# Editing a minibinder against hydrogenase assembly chaperone HypC/HupF

The target is the hydrogenase assembly chaperone HypC/HupF from Thermoproteaceae.

Target sequence: MCWAVPAVVQKIEGDTVWVDIGDGVPRPAVLGISDARVSPGDFVLVHAGVVISVLDFNAIEEFKKNYVELFTELAAASGEDVEKVREEVEKSFEEWLKTARERALEKQQNQYAVW

Starting binder sequence: DEEILRMVEELEEIFSGLGNEAAMRILRKVKDRLAGADDDDDEETRRLRRAFRRAYDRAKRLFLQ

Computed backbone of the complex, before any changes:
């Protein structure tokens, strides 16, 4: 079973959506949502090379909440400080998203600013 | 516990790609506790297995939607 992975759109070239899964390396995907548009900086879910979801601000917050709750449950069961884990996992997610978005903006600027 | 260890490794791959060190630390702790578990099934180990299965089901809803 293939997992959908979170990614940030870096650029769109023709029918190809190039995404960043957090390492800054552009990876090709195709848009699988007929009524959706994507822009650099958008948060997406990618399954088997296909963009299957584009999350707006509210959807990102809900995703983050559930993402963090996954680890607070494990923290409780493994004897970790639940509130400390919550803060650390949430901060790491936010930094990942911020860094990926900044990278997408930087690539967009380079594409236009050369000339 | 071979199935559960495989499931932990699946999550490790996802969260390693996301670069979330806190998440990776928790997953490694879970993996170490379950890999070292005796088959005597003490109560703490059973609770951790159940919590992990619930967490894995939540991960499926997040990443398989």
């Amino acid at each position: 079973m293939c997992w959908a992975v979170p990614a940030v759109v870096q650029k769109i070239e023709g029918d190809t959506v190039w995404v960043d899964i957090g390492d800054g390396v552009p990876r090709p995907a195709v848009l699988g949502i007929s009524d959706a548009r994507v822009s650099p900086g958008d948060f997406v879910l990618v399954h088997a090379g296909v963009v299957i979801s584009v999350l707006d601000f509210n959807a990102i917050e809900e995703f983050k909440k559930n993402y963090v709750e996954l680890f607070t449950e494990l923290a409780a069961a493994s004897g970790e400080d639940v509130e400390k884990v919550r803060e650390e996992v949430e901060k790491s997610f936010e930094e990942w998203l911020k860094t990926a978005r900044e990278r997408a903006l930087e690539k967009q600027q380079n594409q236009y600013a050369v000339w | 516990d071979e199935e559960i260890l495989r499931m932990v490794e699946e999550l490790e791959e996802i969260f390693s790609g996301l670069g979330n060190e806190a998440a990776m630390r928790i997953l490694r702790k879970v993996k170490d506790r379950l890999a070292g578990a005796d088959d005597d099934d003490d109560e703490e180990t059973r609770r951790l297995r159940r919590a992990f299965r619930r967490a894995y089901d939540r991960a499926k809803r997040l990443f398989l939607q």

Every structure and binding effect described here is predicted by computation rather than measured.

## 1. Positions 18 and 55

The binder's Leu18 rests on target Pro6, Tyr67 and Trp96, and its Ala55 on target Leu70 and Leu74. What happens with threonine in place of Leu18 and glutamate in place of Ala55?

The pair is expected to hurt, so the starting design remains the parent, the best so far and the basis for comparison. Thr18 keeps only target Trp96, while Glu55 lies beside target Glu73. Lost hydrophobic contact and charge repulsion could both contribute.

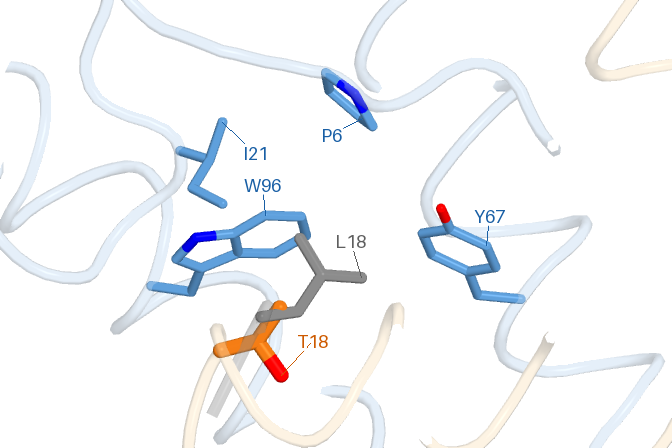
Threonine (orange) in place of Leu18 (gray), with target Pro6, Ile21, Tyr67 and Trp96 (blue). These views use one predicted model apiece and draw its polar contacts as dashes; a bond that most other predictions lack is treated as absent in the text.

## 2. Position 38

Does glutamate in place of Asp38, a loop residue with no lasting target contact, matter?

No real change is expected, and the parent stays. Glutamate keeps the charge and likewise finds no partner on the target.

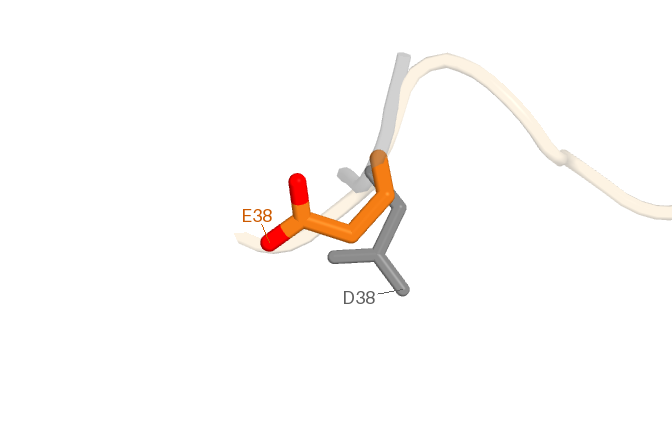
Glutamate in place of Asp38, with no target residue nearby.

## 3. Position 48

In the binder's third helix, Leu48 lies against target Ala77 and Ser78. What does alanine in place of Leu48 do?

It is expected to help, and it joins the parent. Ala48 still meets target Ala77, while binder Phe15, Leu27 and Val30 gain contacts with target Leu70, Leu74 and Ala77, respectively. Less bulk probably lets the binder settle against this target helix.

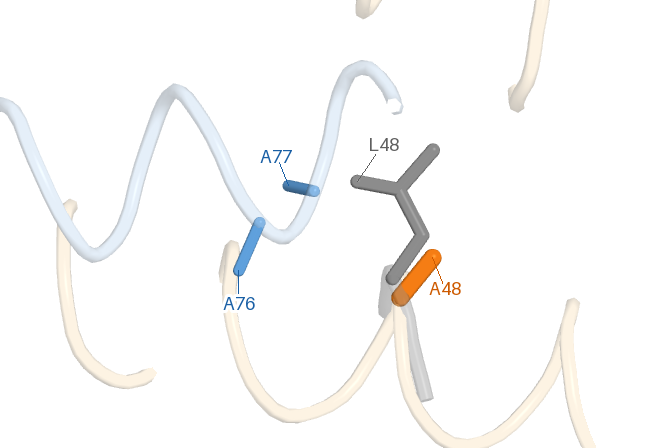
Alanine in place of Leu48 by target Ala76 and Ala77, with the old binder overlaid on the new pose.

## 4. Position 52

One turn along, binder Phe52 presses on target Leu74. How does valine in place of Phe52 fare?

This edit is expected to hurt and is dropped. Val52 only grazes target Leu74, and binder Leu27 and Val30 lose contacts with the same helix. Valine may be too short to fill the space.

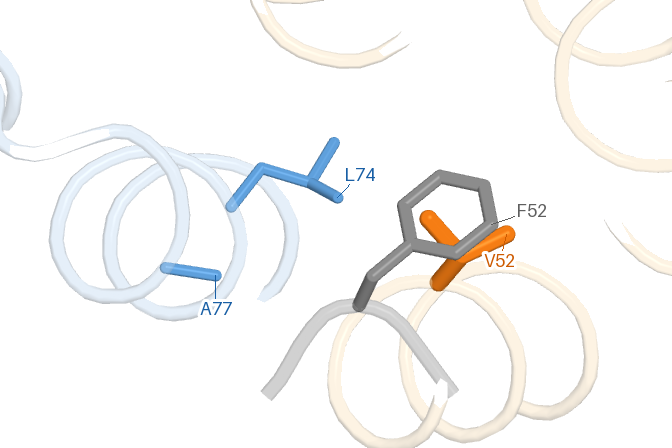
Valine in place of Phe52, near target Leu74 and Ala77.

## 5. Position 63

The binder's Phe63, ending the third helix, touches target Trp3 and Tyr67 and shares a backbone hydrogen bond with target Ala4. What follows from isoleucine in place of Phe63?

The step is expected to hurt, leaving the parent as it is. Ile63 touches target Trp3, Phe63 and Tyr67, but the hydrogen bond is gone. Branching close to the backbone may disturb the alignment that bond needs.

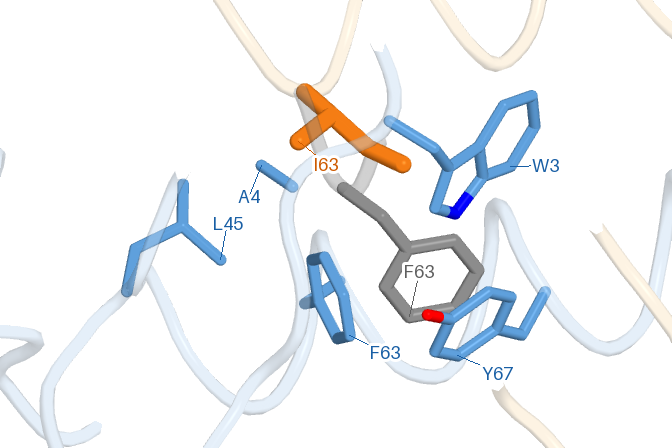
Isoleucine in place of binder Phe63 among target Trp3, Ala4, Leu45, Phe63 and Tyr67, with the old binder overlaid.

## 6. Position 14

In the parent's first helix, Ile14 has no consistent target contact. What about leucine in place of Ile14?

Leucine is expected to help and is carried forward. Both it and binder Leu11 now lie against target Trp3. The two side chains are equal in size, so the gain likely comes from shape, or from leucine's greater ease in a helix.

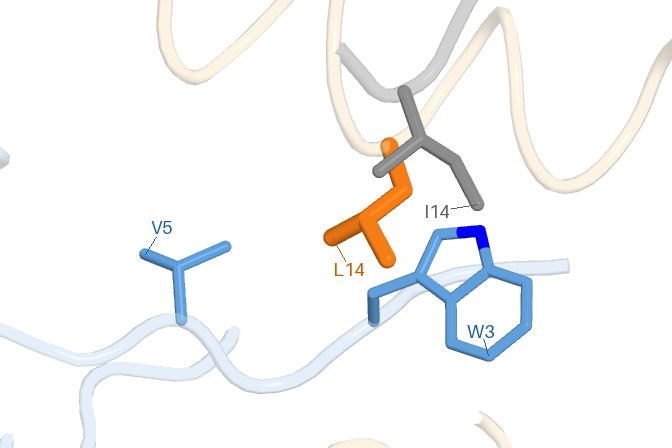
Leucine in place of Ile14, beside target Trp3 and Val5.

## 7. Positions 18, 48, 55 and 65

Binder Leu18 now touches target Val5 and Ile21, Ala48 meets target Ala77, Ala55 meets target Glu73 and Leu74, and Gln65 brushes target Ile52. What if we put isoleucine in place of Leu18, methionine in place of Ala48, glutamine in place of Ala55 and aspartate in place of Gln65?

Together they are expected to hurt badly, and none is kept. Ile18 moves to target Pro6 and Trp96, and Asp65 has no partner. Met48 and Gln55 add contacts, but binder Val30 and Ala51 lose theirs around target Ala77. Extra bulk may hold the helices apart, though no single edit can be blamed.

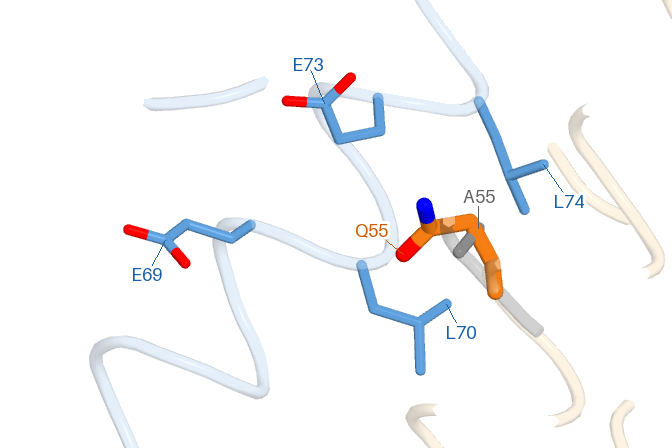
Glutamine in place of Ala55, facing target Glu69, Leu70, Glu73 and Leu74.

## 8. Position 64

Leu64, in the binder's tail, covers target Met1, Cys2 and Trp3. What comes of glycine in place of Leu64?

It is expected to make little difference, so the parent keeps leucine. Gly64 merely skims target Cys2 and Trp3, suggesting that the leucine's contacts bring little net benefit.

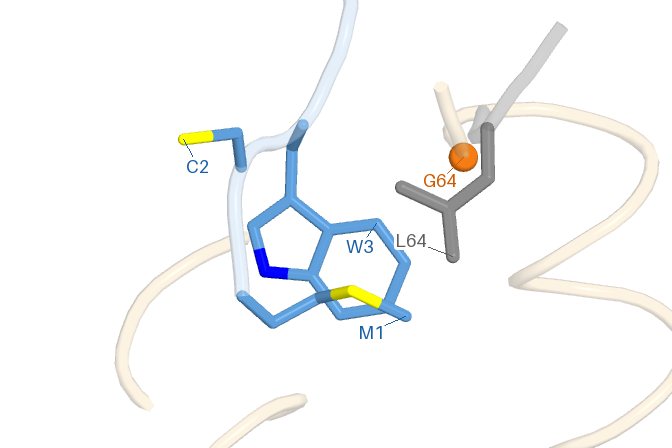
Glycine in place of Leu64, near target Met1, Cys2 and Trp3.

## 9. Position 58

From the binder's third helix, Arg58 lies across target Glu69 and Leu70, with a hydrogen bond to target Asn66 and a salt bridge to target Glu73. How does asparagine in place of Arg58 compare?

Asparagine is expected to hurt greatly and is discarded. Only a faint contact with target Glu73 survives. A short, neutral side chain presumably can neither span this acidic patch nor offset its charge.

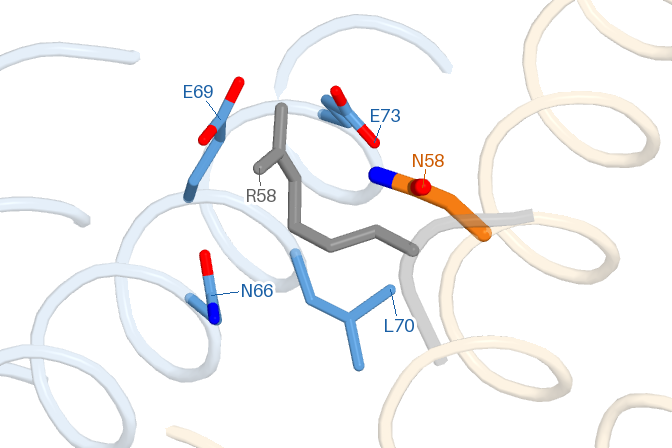
Asparagine in place of Arg58, with target Asn66, Glu69, Leu70 and Glu73.

## 10. Position 27

Leu27 reaches from the binder's second helix to target Leu74. What is the effect of alanine in place of Leu27?

The edit is expected to hurt severely, so leucine stays. Ala27 falls short of the target, and although binder Phe15 picks up target Leu74, a hydrophobic gap probably remains.

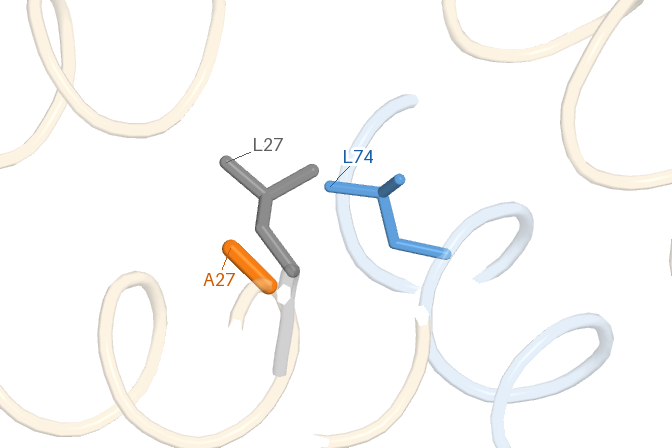
Alanine in place of Leu27, opposite target Leu74.

## 11. Positions 17, 19, 52 and 60

Binder Gly17 grazes target Ile21, Gly19 has no target partner, Phe52 rests on target Leu74, and Lys60 brushes target Trp3. What happens with isoleucine in place of Gly17, lysine in place of Gly19, leucine in place of Phe52 and arginine in place of Lys60?

The combination is expected to help, and all four enter the parent. Lys19 forms a salt bridge with target Asp23, though it also nears the positive target Arg27. The other three touch lightly: Ile17 and Arg60 around target Trp3, Leu52 at target Leu74 and Ala77. Binder Glu13 also gains target Trp3. The charge pair and wider coverage may both count, but credit cannot be divided.

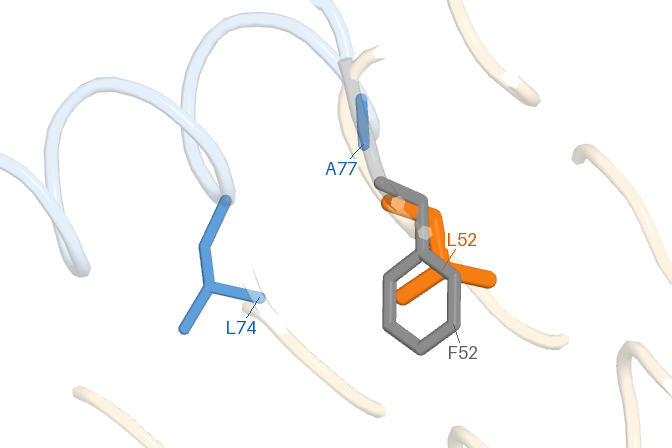
Leucine in place of Phe52, near target Leu74 and Ala77.

## 12. Positions 13 and 14

Binder Glu13 and Leu14 both lean on target Trp3. Where do isoleucine in place of Glu13 and arginine in place of Leu14 lead?

They are expected to hurt a great deal, and the parent stands. Arg14 still touches target Trp3, but Ile13 does not, and binder Lys19 loses its salt bridge. The missing contacts, or a charge in a formerly hydrophobic spot, may be responsible.

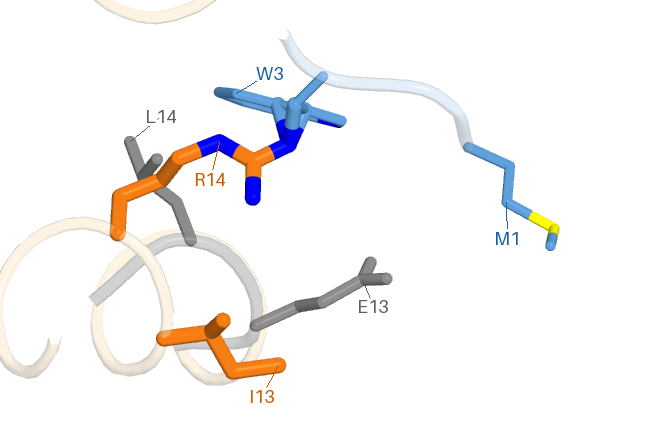
Arginine in place of Leu14 and isoleucine in place of Glu13, by target Met1 and Trp3.

## 13. Positions 9, 20, 58 and 64

Binder Glu9 has no target partner, Asn20 hydrogen-bonds to target Tyr67, Arg58 links target Asn66 and Glu73, and Leu64 touches target Met1 and Trp3. What about aspartate in place of Glu9, aspartate in place of Asn20, lysine in place of Arg58 and glycine in place of Leu64?

This set is expected to hurt heavily and is left behind. Asp20 and Lys58 preserve those hydrogen bonds, Asp9 stays clear, and Gly64 makes slight contact. The salt bridge moves to target Glu69, and binder Arg33 and Ala51 lose target Ala76. The hold on that helix may loosen, but the contacts do not single out a cause.

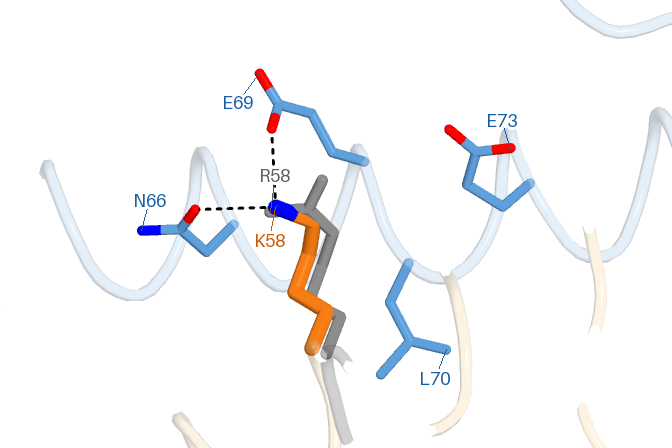
Lysine in place of Arg58, with target Asn66, Glu69, Leu70 and Glu73.

## 14. Positions 54, 55, 63 and 64

Binder Arg54 and Ala55 both meet target Glu73, while binder Phe63 and Leu64 share target Trp3. What results from phenylalanine in place of Arg54, glycine in place of Ala55, tyrosine in place of Phe63 and valine in place of Leu64?

The step is expected to hurt sharply, so nothing carries over. The binder shifts: Tyr63 hydrogen-bonds to the backbone of target Ala4, but Phe54 and Val64 lack steady contacts and Gly55 has only faint ones. Glycine may weaken the helix, although its effect is not isolated.

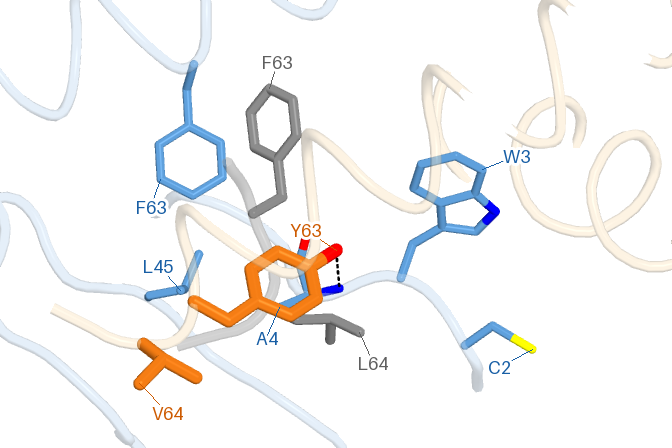
Tyrosine in place of binder Phe63 and valine in place of Leu64, near target Cys2, Trp3 and Ala4, with the old binder overlaid.

## 15. Position 29

Lys29, in the binder's second helix, forms a salt bridge with target Glu80. Does arginine in place of Lys29 change anything?

The edit is expected to be neutral and is not adopted. Arginine makes the same bridge, so either positive side chain seems to serve.

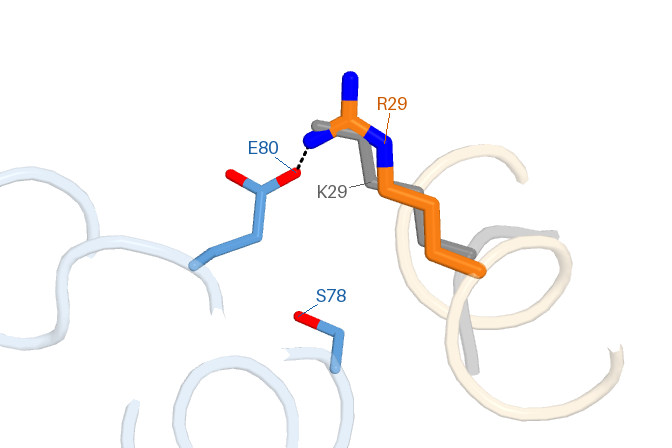
Arginine in place of Lys29, beside target Ser78 and Glu80.

## 16. Position 55

Binder Ala55 sits against target Glu73 and Leu74, with a backbone hydrogen bond to the former. What does glutamate in place of Ala55 do alone?

It is expected to hurt substantially, and alanine remains. The binder changes position, Glu55 ends up on target Leu70, and binder Glu13 and Leu14 leave target Trp3. A larger, negative side chain probably cannot fit comfortably beside target Glu73.

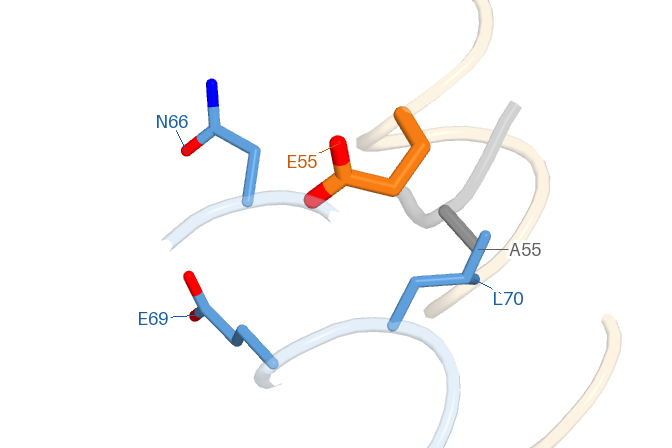
Glutamate in place of Ala55, near target Asn66, Glu69 and Leu70, with the old binder overlaid.

## 17. Positions 18 and 64

Binder Leu18 touches target Val5 and Pro6, and Leu64 touches target Met1 and Trp3. How do methionine in place of Leu18 and glycine in place of Leu64 fare?

These edits are expected to help, and both pass into the parent. Met18 keeps the same partners, while Gly64 skims target Cys2 and Trp3. Binder Glu10 gains a backbone hydrogen bond with target Trp3, Ile17 settles on target Val5, and Lys19 meets target Ile21 but loses its salt bridge. Glycine alone makes little difference in an earlier parent, which tentatively points to flexible methionine letting its neighbours fit better.

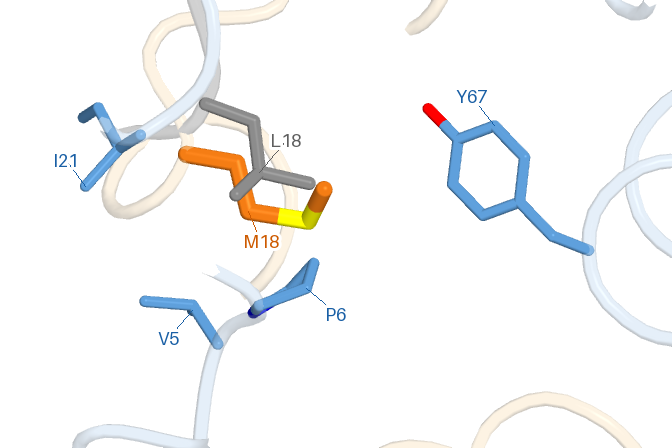
Methionine in place of Leu18, among target Val5, Pro6, Ile21 and Tyr67.

## 18. Position 29

Binder Lys29 still pairs with target Glu80. What does arginine in place of Lys29 do in this parent?

Again it is expected neither to help nor to hurt, and lysine stays. The salt bridge persists, suggesting that charge matters more than shape here.

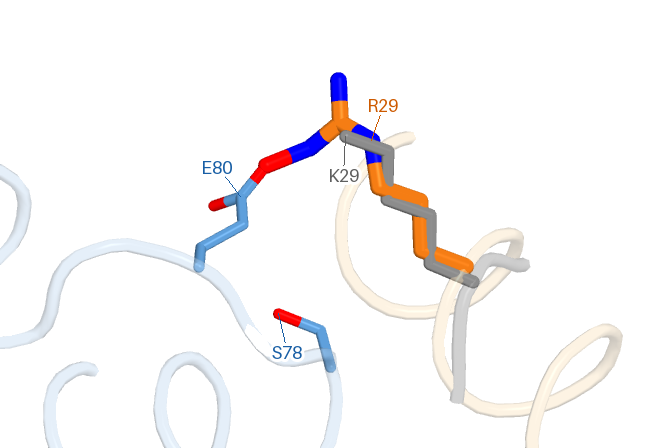
Arginine in place of Lys29, with target Ser78 and Glu80.

## What this target wants

The best design comes from step 17 and is predicted to bind far better than the start. Its retained edits give it Leu14, Ile17, Met18, Lys19, Ala48, Leu52, Arg60 and Gly64.

Final binder sequence: DEEILRMVEELEELFSIMKNEAAMRILRKVKDRLAGADDDDDEETRRARRALRRAYDRARRLFGQ

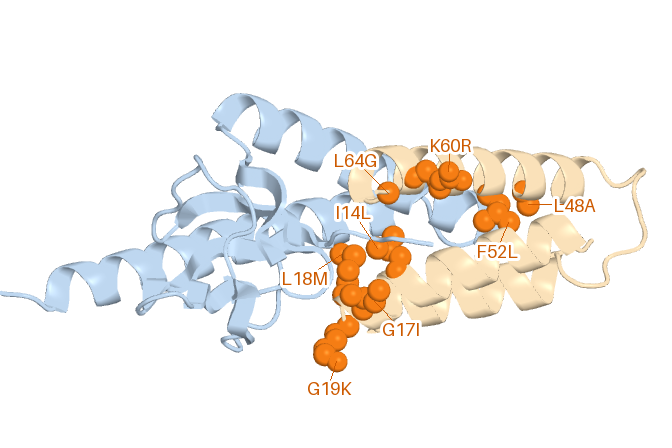
The final complex, with the target pale blue, the binder pale orange and side chains that differ from the start as orange spheres.

Around target Trp3, Val5 and Pro6, the predictions favor hydrophobic cover: leucine at binder position 14 and phenylalanine at 63, with its backbone bond to target Ala4. Isoleucine at 17 and methionine at 18 fit this pattern, though neither is tested alone. Position 64 can do without a side chain.

Along the target helix from Asn66 to Ser78, they favor leucine at binder position 27 to reach target Leu74, leucine or phenylalanine at 52, and alanine at 48 and 55, where space appears tight. The acidic edge suits arginine at 58 and either lysine or arginine at 29.

The predictions argue against shortening binder residues 27 or 58, and against valine at 52, isoleucine at 63, bulk at 48 and a negative charge at 55, opposite target Glu73.